Researcher: The target is an RNase III domain-containing protein, possibly just one domain of it, with this sequence: MRGQQVMERIIQRKFRNPKLLEEALIAAGADVEPPKNNKKRQGNKRLALIGDAVLRLTLVDDGILLGKTTGQCQSICSAEASNAALFQIEEQHHLAPFIQTSPAQKGHVSPITGATTVEALVGAVWLDCGRNYAHVHEIIHGLGVGESLLNDRNHTYGPQVPHEEQSRVEAGSHALT

The starting minibinder is: MSEKARELARLERRLGELNRESDRIIERADEIYARRATPEGNDPARNAAEEAELDRLISGVMDPKDETKSAIDAVRAR

The predicted pose of the binder on its target:
């Protein structure tokens, strides 16, 4: 299985440390059997913690540049980094086959698992690229996170049309997704 | 203000609390790794204890965050 290379094409990053990408794709509990191990298995939770913070920073940064208030930025984070929104990102990129789930899930990817995996992928990129915000920001947009910010009817936004037009992040319909 | 609006406000307040806790855990991790970047600060026994501390902190915040986010999604759906 060449899932690593497919994932790298989806993310548009060749990982310097492939183990970071591997870790991001292991859902919590994927390698834990309840009667076998008392140690709680975290899977990708550590990467997801980091990725969640980077996503929130990205969305606030975008919101401020589009003229949003502090309260609007908080609402944008709650909506655009919601489990539902990030699960949609996971589905649009067809990541489910690459996610190692617990045996009880039988390959089913729940909204929480899908959302957490997207966060973990962001966290993995953040660490792998040496915390290069500009690069991670491009990766986040390339995945399609925050796309609704540019089209929100009740918000002011700046002239970002060229980047959004070039950002073909729809699920596999463009060369970059 | 409807019952749904009040419930959403409670959940978003809870999520904000959990996000602040999450950010404090990240700050703690940054402090730990900054100290380990010096020869004087890189002690294997201390490192092992700190990794266990971080693992406990991360599980303690991420599970409630996932639950709270799922509850918010459910409220928004109806």
């Amino acid at each position: 299985m060449r899932g690593q290379q497919v994932m790298e094409r989806i993310i548009q990053r060749k990982f310097r440390n492939p183990k970071l990408l591997e870790e991001a794709l292991i859902a919590a509990g994927a390698d834990v059997e309840p009667p076998k191990n008392n140690k709680k298995r975290q899977g990708n939770k550590r990467l997801a913690l980091i990725g969640d913070a980077v996503l929130r920073l990205t969305l606030v940064d975008d919101g401020i540049l589009l003229g949003k208030t502090t309260g609007q930025c908080q609402s944008i984070c709650s909506a655009e980094a919601s489990n539902a929104a990030l699960f949609q990102i996971e589905e649009q990129h067809h990541l489910a086959p690459f996610i190692q789930t617990s045996p009880a899930q039988k390959g089913h990817v729940s909204p929480i698992t899908g959302a957490t995996t997207v966060e973990a992928l962001v966290g993995a990129v953040w660490l792998d690229c040496g915390r290069n915000y500009a690069h991670v920001h491009e990766i986040i947009h390339g995945l399609g996170v925050g796309e609704s910010l540019l089209n929100d009817r009740n918000h002011t936004y700046g002239p970002q049309v060229p980047h959004e037009e070039q950002s073909r992040v729809e699920a596999g319909s463009h060369a970059l997704t | 203000m409807s019952e749904k609006a009040r419930e959403l406000a409670r959940l978003e307040r809870r999520l904000g609390e959990l996000n602040r806790e999450s950010d404090r855990i990240i700050e703690r991790a940054d402090e730990i790794y900054a100290r380990r970047a010096t020869p004087e600060g890189n002690d294997p026994a201390r490192n092992a204890a700190e990794e266990a501390e971080l693992d406990r902190l991360i599980s303690g915040v991420m599970d409630p965050k996932d639950e709270t986010k799922s509850a918010i999604d459910a409220v928004r759906a109806r």

Modeller: All structures and binding changes here are computed predictions, not measurements.

Researcher: The first trial is I58M, in the binder's second helix. Is binding preserved, improved or reduced?

Modeller: Sharply reduced, in the prediction. I58 nestles against the target's Q42, K45, R46 and L49. Methionine keeps only R46 and L49, and the binder's M62 loses its contact with L49. A long, unbranched side chain seems to fit this spot poorly. The starting design remains the parent.

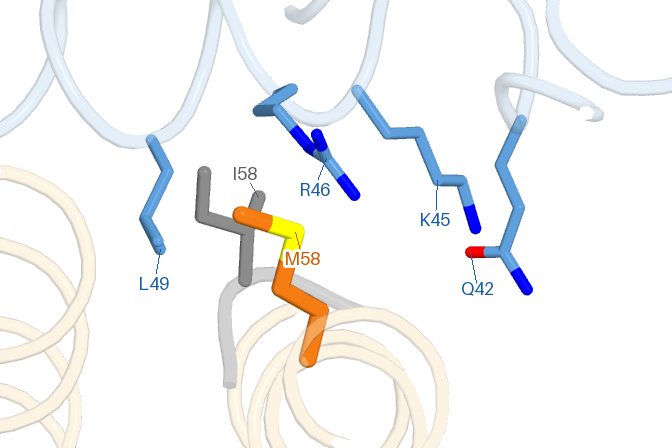
I58M with target Q42, K45, R46 and L49, showing the old side chain in gray, the new one in orange and target residues in blue. Throughout, dashed lines are the polar contacts of just the one model drawn; the discussion ignores those that don't recur across predictions.

Researcher: Does D66E, also in helix 2, bind more tightly than the parent?

Modeller: No, predicted binding is essentially unchanged. The aspartate only grazes the target's N83 and I112. Glutamate, one carbon longer, rests against I112, but that brings no clear benefit and the substitution is dropped.

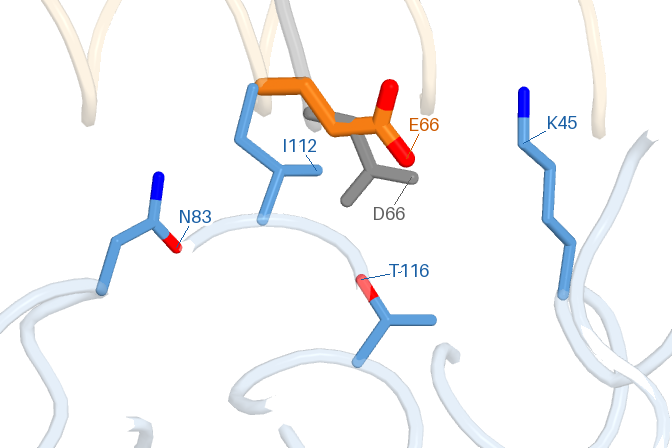
D66E with target K45, N83, I112 and T116.

Researcher: Does binding survive D73N and R76M, near the end of helix 2?

Modeller: No, it is predicted to weaken greatly. D73 hydrogen-bonds to the backbone of the target's A84, and R76 to both the backbone and side chain of its S78. N73 merely brushes the target, and M76 finds no lasting contact. Losing these polar anchors probably explains the drop, though the blame cannot be divided between them. The parent stays.

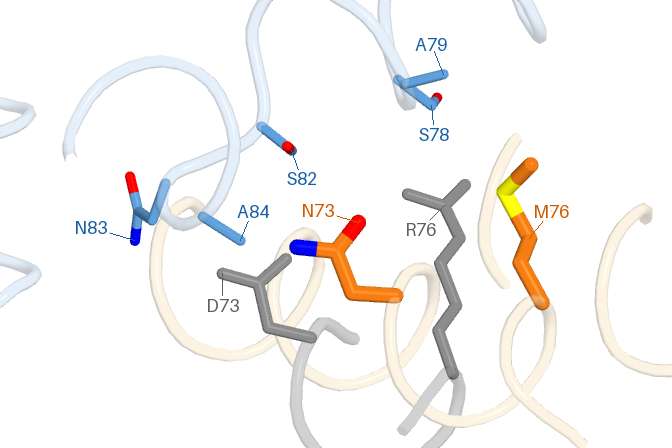
D73N and R76M with target S78, A79, S82, N83 and A84.

Researcher: What happens to binding with S59D, midway along helix 2?

Modeller: It is predicted to improve. Aspartate keeps the serine's hydrogen bond to the target's Q42 and adds a salt bridge to its K45. Placing a negative charge beside that lysine is the likely gain. This becomes the parent.

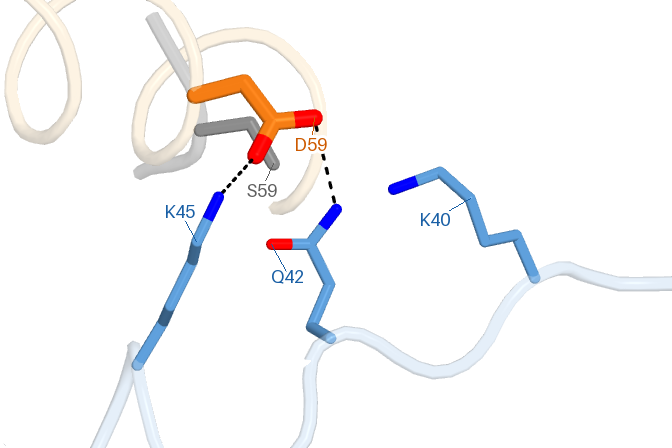
S59D with target K40, Q42 and K45.

Researcher: Do S22K in helix 1 and D66K in helix 2 together tighten binding?

Modeller: No, predicted binding is far weaker. In the parent, S22 lies against the target's L49 and D66 against its I112. With both lysines, the complex cannot be placed reliably, so there are no new contacts to interpret. A long, charged residue may be hard to accommodate beside L49, but neither substitution is isolated. Both are discarded.

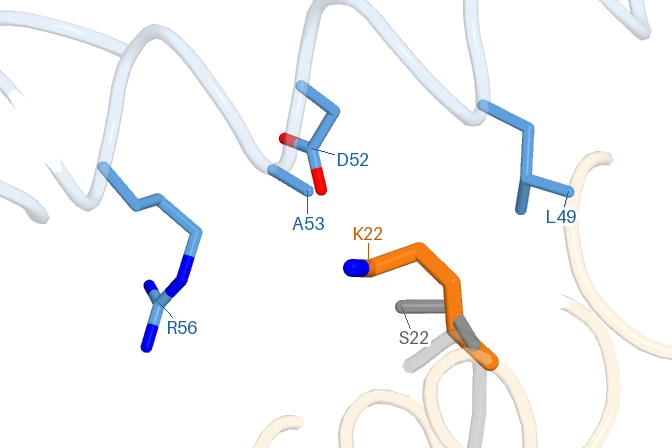
S22K with target L49, D52, A53 and R56.

Researcher: Does binding hold up with I58V and D66N, both in helix 2?

Modeller: Yes, and it improves in the model. The smaller valine keeps isoleucine's contact with the target's K45 but gives up R46, whose backbone now hydrogen-bonds with the binder's E51. N66 touches the target's I112 as the aspartate did, without the charge. Valine retains the branched shape that methionine lacked, which may matter, but the credit belongs to the pair. Both enter the parent.

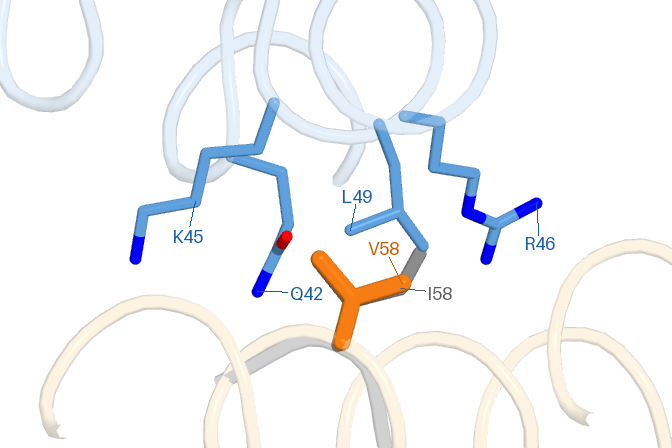
I58V with target Q42, K45, R46 and L49.

Researcher: Is binding preserved, improved or reduced by D30Q, in helix 1?

Modeller: Preserved, by prediction. D30 forms a salt bridge with R131 in a target loop, whereas glutamine makes no consistent contact. The binder's I26 also loses the target's I50, while its D73 settles against the target's A84. The bridge appears dispensable, but the parent is kept.

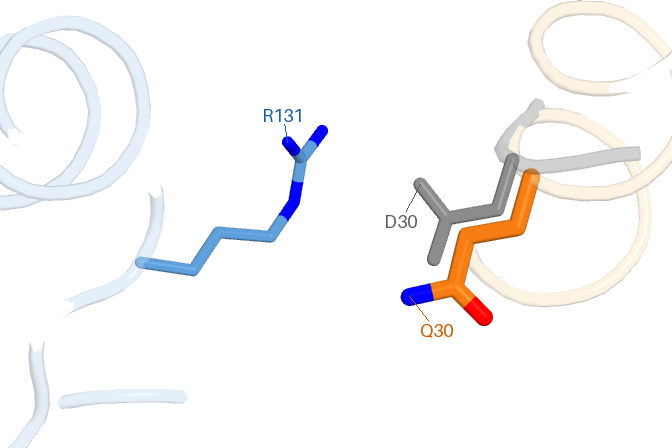
D30Q with target R131.

Researcher: Does the shorter amide, D30N, bind more tightly?

Modeller: No, computed binding is about the same. Asparagine only skims the target's R131, and the binder's I26 again leaves I50. Both neutral replacements are tolerated, suggesting that this salt bridge adds little, as is common for those exposed to water. The parent keeps D30.

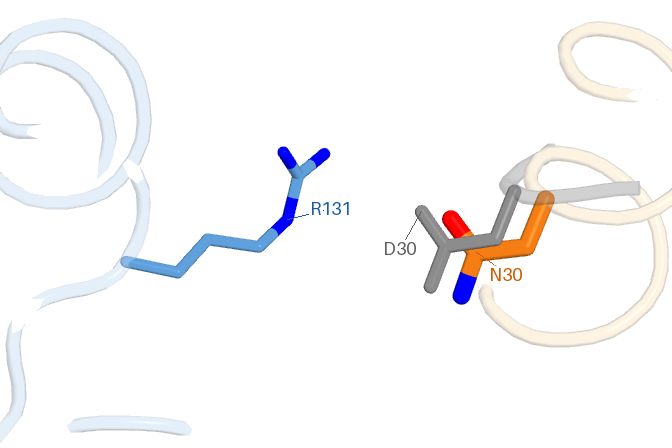
D30N with target R131.

Researcher: Does binding survive E51Y, in helix 2, intact?

Modeller: No, it weakens in the prediction. E51 holds the target's R46 through a salt bridge and a backbone hydrogen bond. Tyrosine only leans against that arginine, and the binder's Y33 loses its own hydrogen bond to it. An aromatic ring seems a poor exchange for this polar network, so E51 stays.

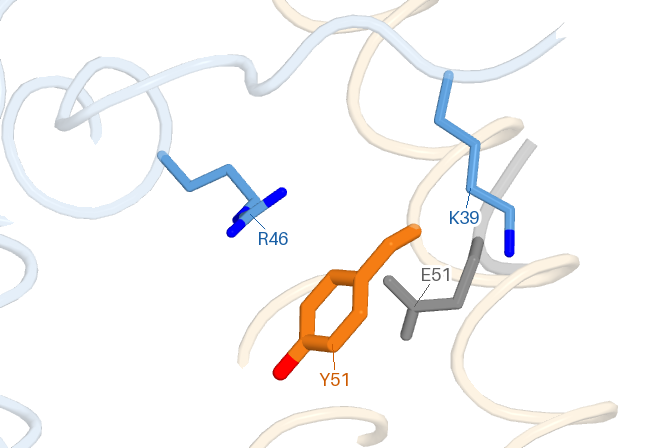
E51Y with target K39 and R46.

Researcher: How does binding respond to E51D with R76E, at opposite ends of helix 2?

Modeller: It is predicted to fall steeply. D51 retains glutamate's interactions with the target's R46. E76, however, loses the arginine's hydrogen bonds to the target's S78 and its contact with A79. That makes the charge reversal the likelier cause, in line with the earlier pair containing R76M, though neither trial isolates position 76. The parent is unchanged.

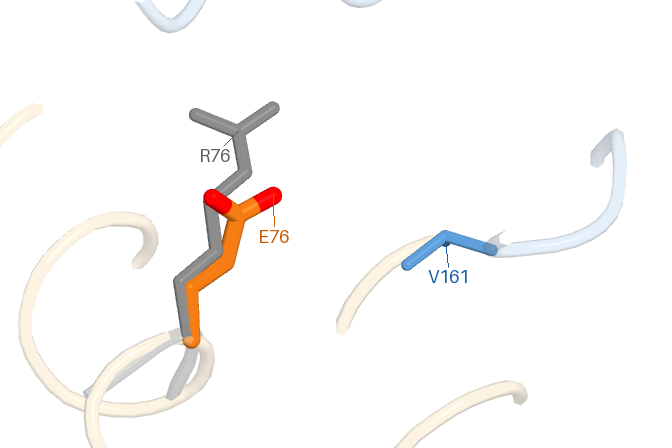
R76E with target V161, the old binder being overlaid on the new pose.

Researcher: Does N66Q bind more tightly than the parent?

Modeller: No, the modelled binding hardly moves. Glutamine keeps asparagine's contact with the target's I112 and reaches T116 with a hydrogen bond, while the binder's V58 regains the target's R46. The new bond may only repay the cost of ordering a longer side chain. N66 stays.

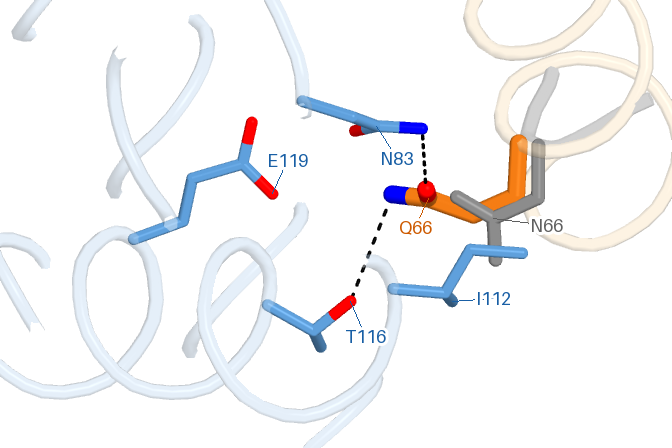
N66Q with target N83, I112, T116 and E119, the old binder being overlaid on the new pose.

Researcher: Does binding withstand K65H and D73Q, both in helix 2?

Modeller: No, it is predicted to weaken. Histidine gives up the lysine's salt bridge to the target's D52, though it also removes a positive charge near its R56. Glutamine loses D73's hydrogen bond to the target's A84 backbone. The binder's M62 gains a contact, but its N66, K69 and R76 each lose one, so this end of the helix seems to loosen. Neither substitution is kept.

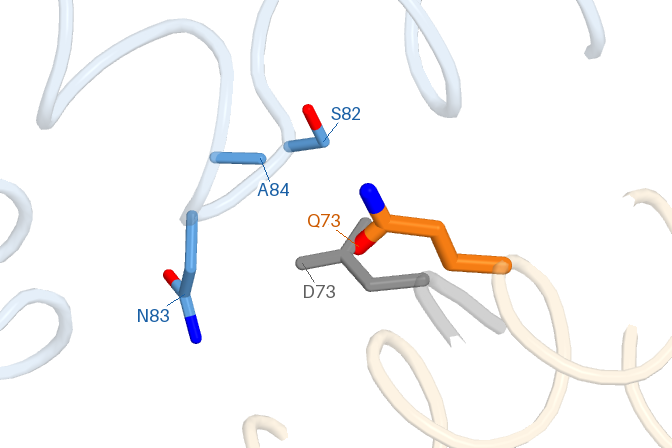
D73Q with target S82, N83 and A84.

Researcher: Is binding preserved, improved or reduced following D55N, in helix 2?

Modeller: Preserved, the model says. Asparagine still lies against the target's Q42, and a hydrogen bond to its R46 replaces the salt bridge. A neutral partner appears sufficient here, perhaps because the binder's E51 still supplies a negative charge. The parent keeps D55.

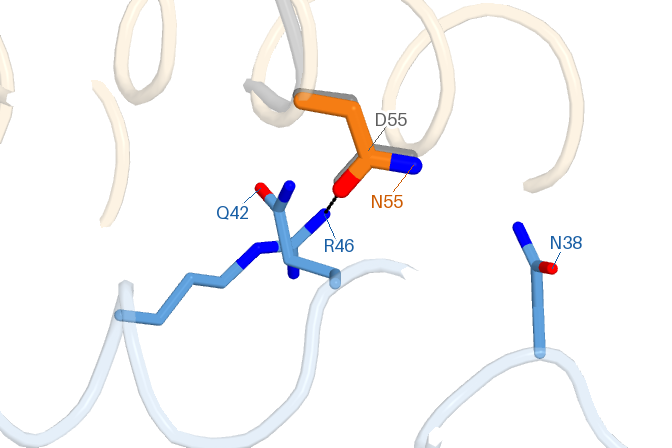
D55N with target N38, Q42 and R46.

Researcher: Does A29I, in helix 1, bind more tightly?

Modeller: Yes, it is predicted to. Alanine has no stable contact with the target, but isoleucine reaches R46 and I50. The binder's V58 also meets R46, although E51 loses its backbone hydrogen bond there. The larger hydrophobic side chain probably fills unused space beside I50 and the arginine's carbon stem. This is the new parent.

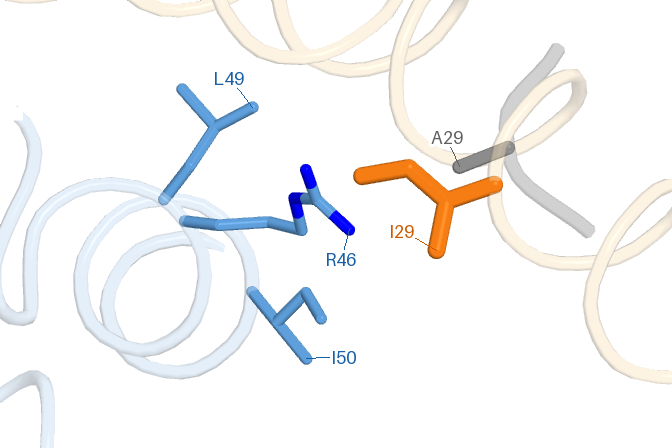
A29I with target R46, L49 and I50.

Researcher: Does binding survive K65H on its own?

Modeller: Yes, intact in the prediction. The salt bridge to the target's D52 goes, but so does the repulsion near its R56, and the two may cancel. The binder's K69 picks up the target's A81 and S82, and M62 meets the target's K45 as D63 loses it. This points to D73Q as the cause of the earlier loss, although the parent has changed since. K65 stays.

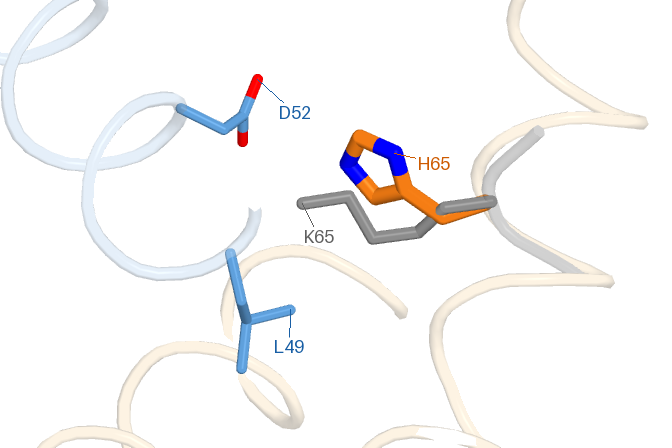
K65H with target L49 and D52.

Researcher: What does N66R do to binding?

Modeller: It leaves predicted binding about level. Arginine keeps the contact with the target's I112 and adds hydrogen bonds to N83 and T116 and a salt bridge to E119. Other binder residues gain contacts too, while I25 loses the target's L49. The contacts do not explain the lack of improvement. They do show room for a positive charge here, casting more suspicion on S22K in the lysine pair. N66 is retained.

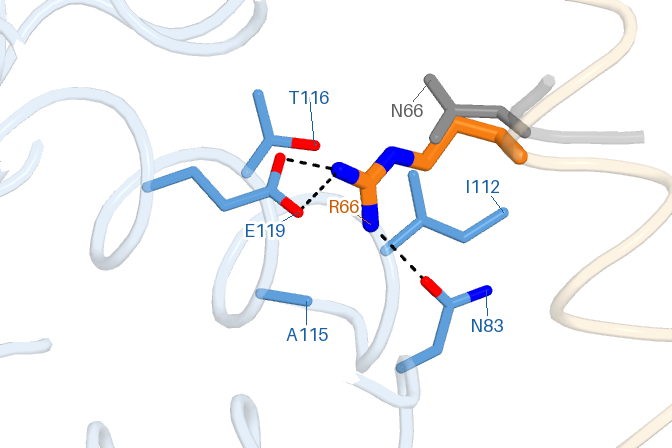
N66R with target N83, I112, A115, T116 and E119.

Researcher: Does D23E, in helix 1, bind more tightly than the parent?

Modeller: No, binding is expected to be much the same. Both acids form a salt bridge with the target's R56, whose flexible side chain can presumably adjust to either length. The parent keeps D23.

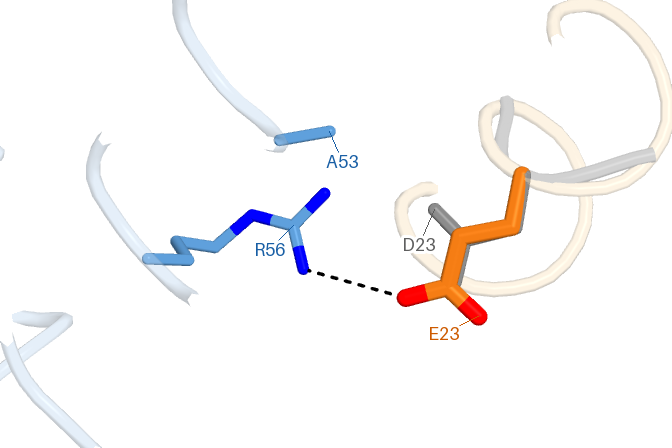
D23E with target A53 and R56.

Researcher: Does binding come through D73E intact?

Modeller: Yes, in the prediction, without improving. Glutamate keeps the hydrogen bond to the target's A84 backbone, adds one to the N83 backbone and lies against S82. Shifts elsewhere include the binder's R76 losing its bond to the target's S78 backbone. Both acids hold A84, unlike the amides in the paired trials, which suggests that a carboxylate suits these backbone NH groups. D73 stays.

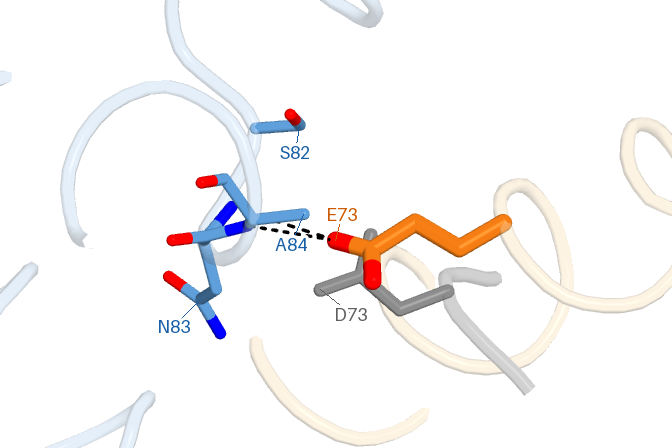
D73E with target S82, N83 and A84.

Researcher: Which design is best overall?

Modeller: The one carrying A29I, I58V, S59D and D66N. It has a confidently modelled interface and is predicted to bind far better than the start. Its sequence is: MSEKARELARLERRLGELNRESDRIIERIDEIYARRATPEGNDPARNAAEEAELDRLVDGVMDPKNETKSAIDAVRAR

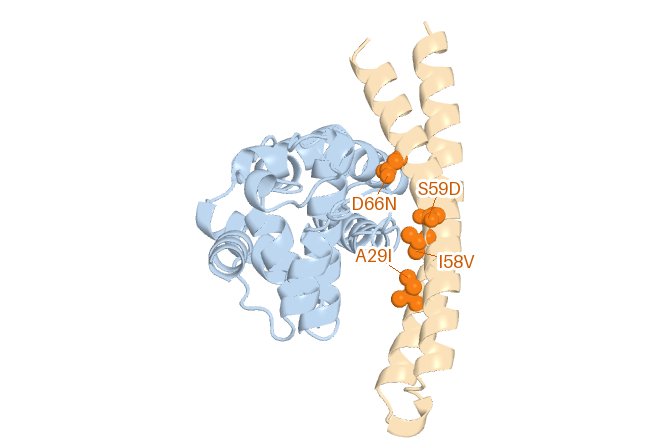
The final complex, with the target in pale blue, the binder in pale orange and the side chains that differ from the start as orange spheres.

Researcher: What does this target want from a binder?

Modeller: The predictions favor hydrophobic packing around the target's R46, L49 and I50, supplied by the binder's I25, I26, I29, V61 and M62, with a compact, branched residue at 58. Alongside, they favor acids at binder positions 51 and 59, facing the target's R46 and K45. Toward the end of helix 2, they favor an acid at 73 for the target's A84 backbone and arginine at 76 for its S78, though the evidence there comes largely from paired substitutions. The binder's K69 also bridges the target's D52 and E119, but is never varied.

Binder positions 30, 55, 65 and 66 accept several polar side chains, and 23 takes either acid. Extra polar contacts at 66 bring no predicted gain. The predictions argue against methionine at 58, tyrosine at 51 and, less certainly, lysine at 22, amides at 73 and replacing the arginine at 76.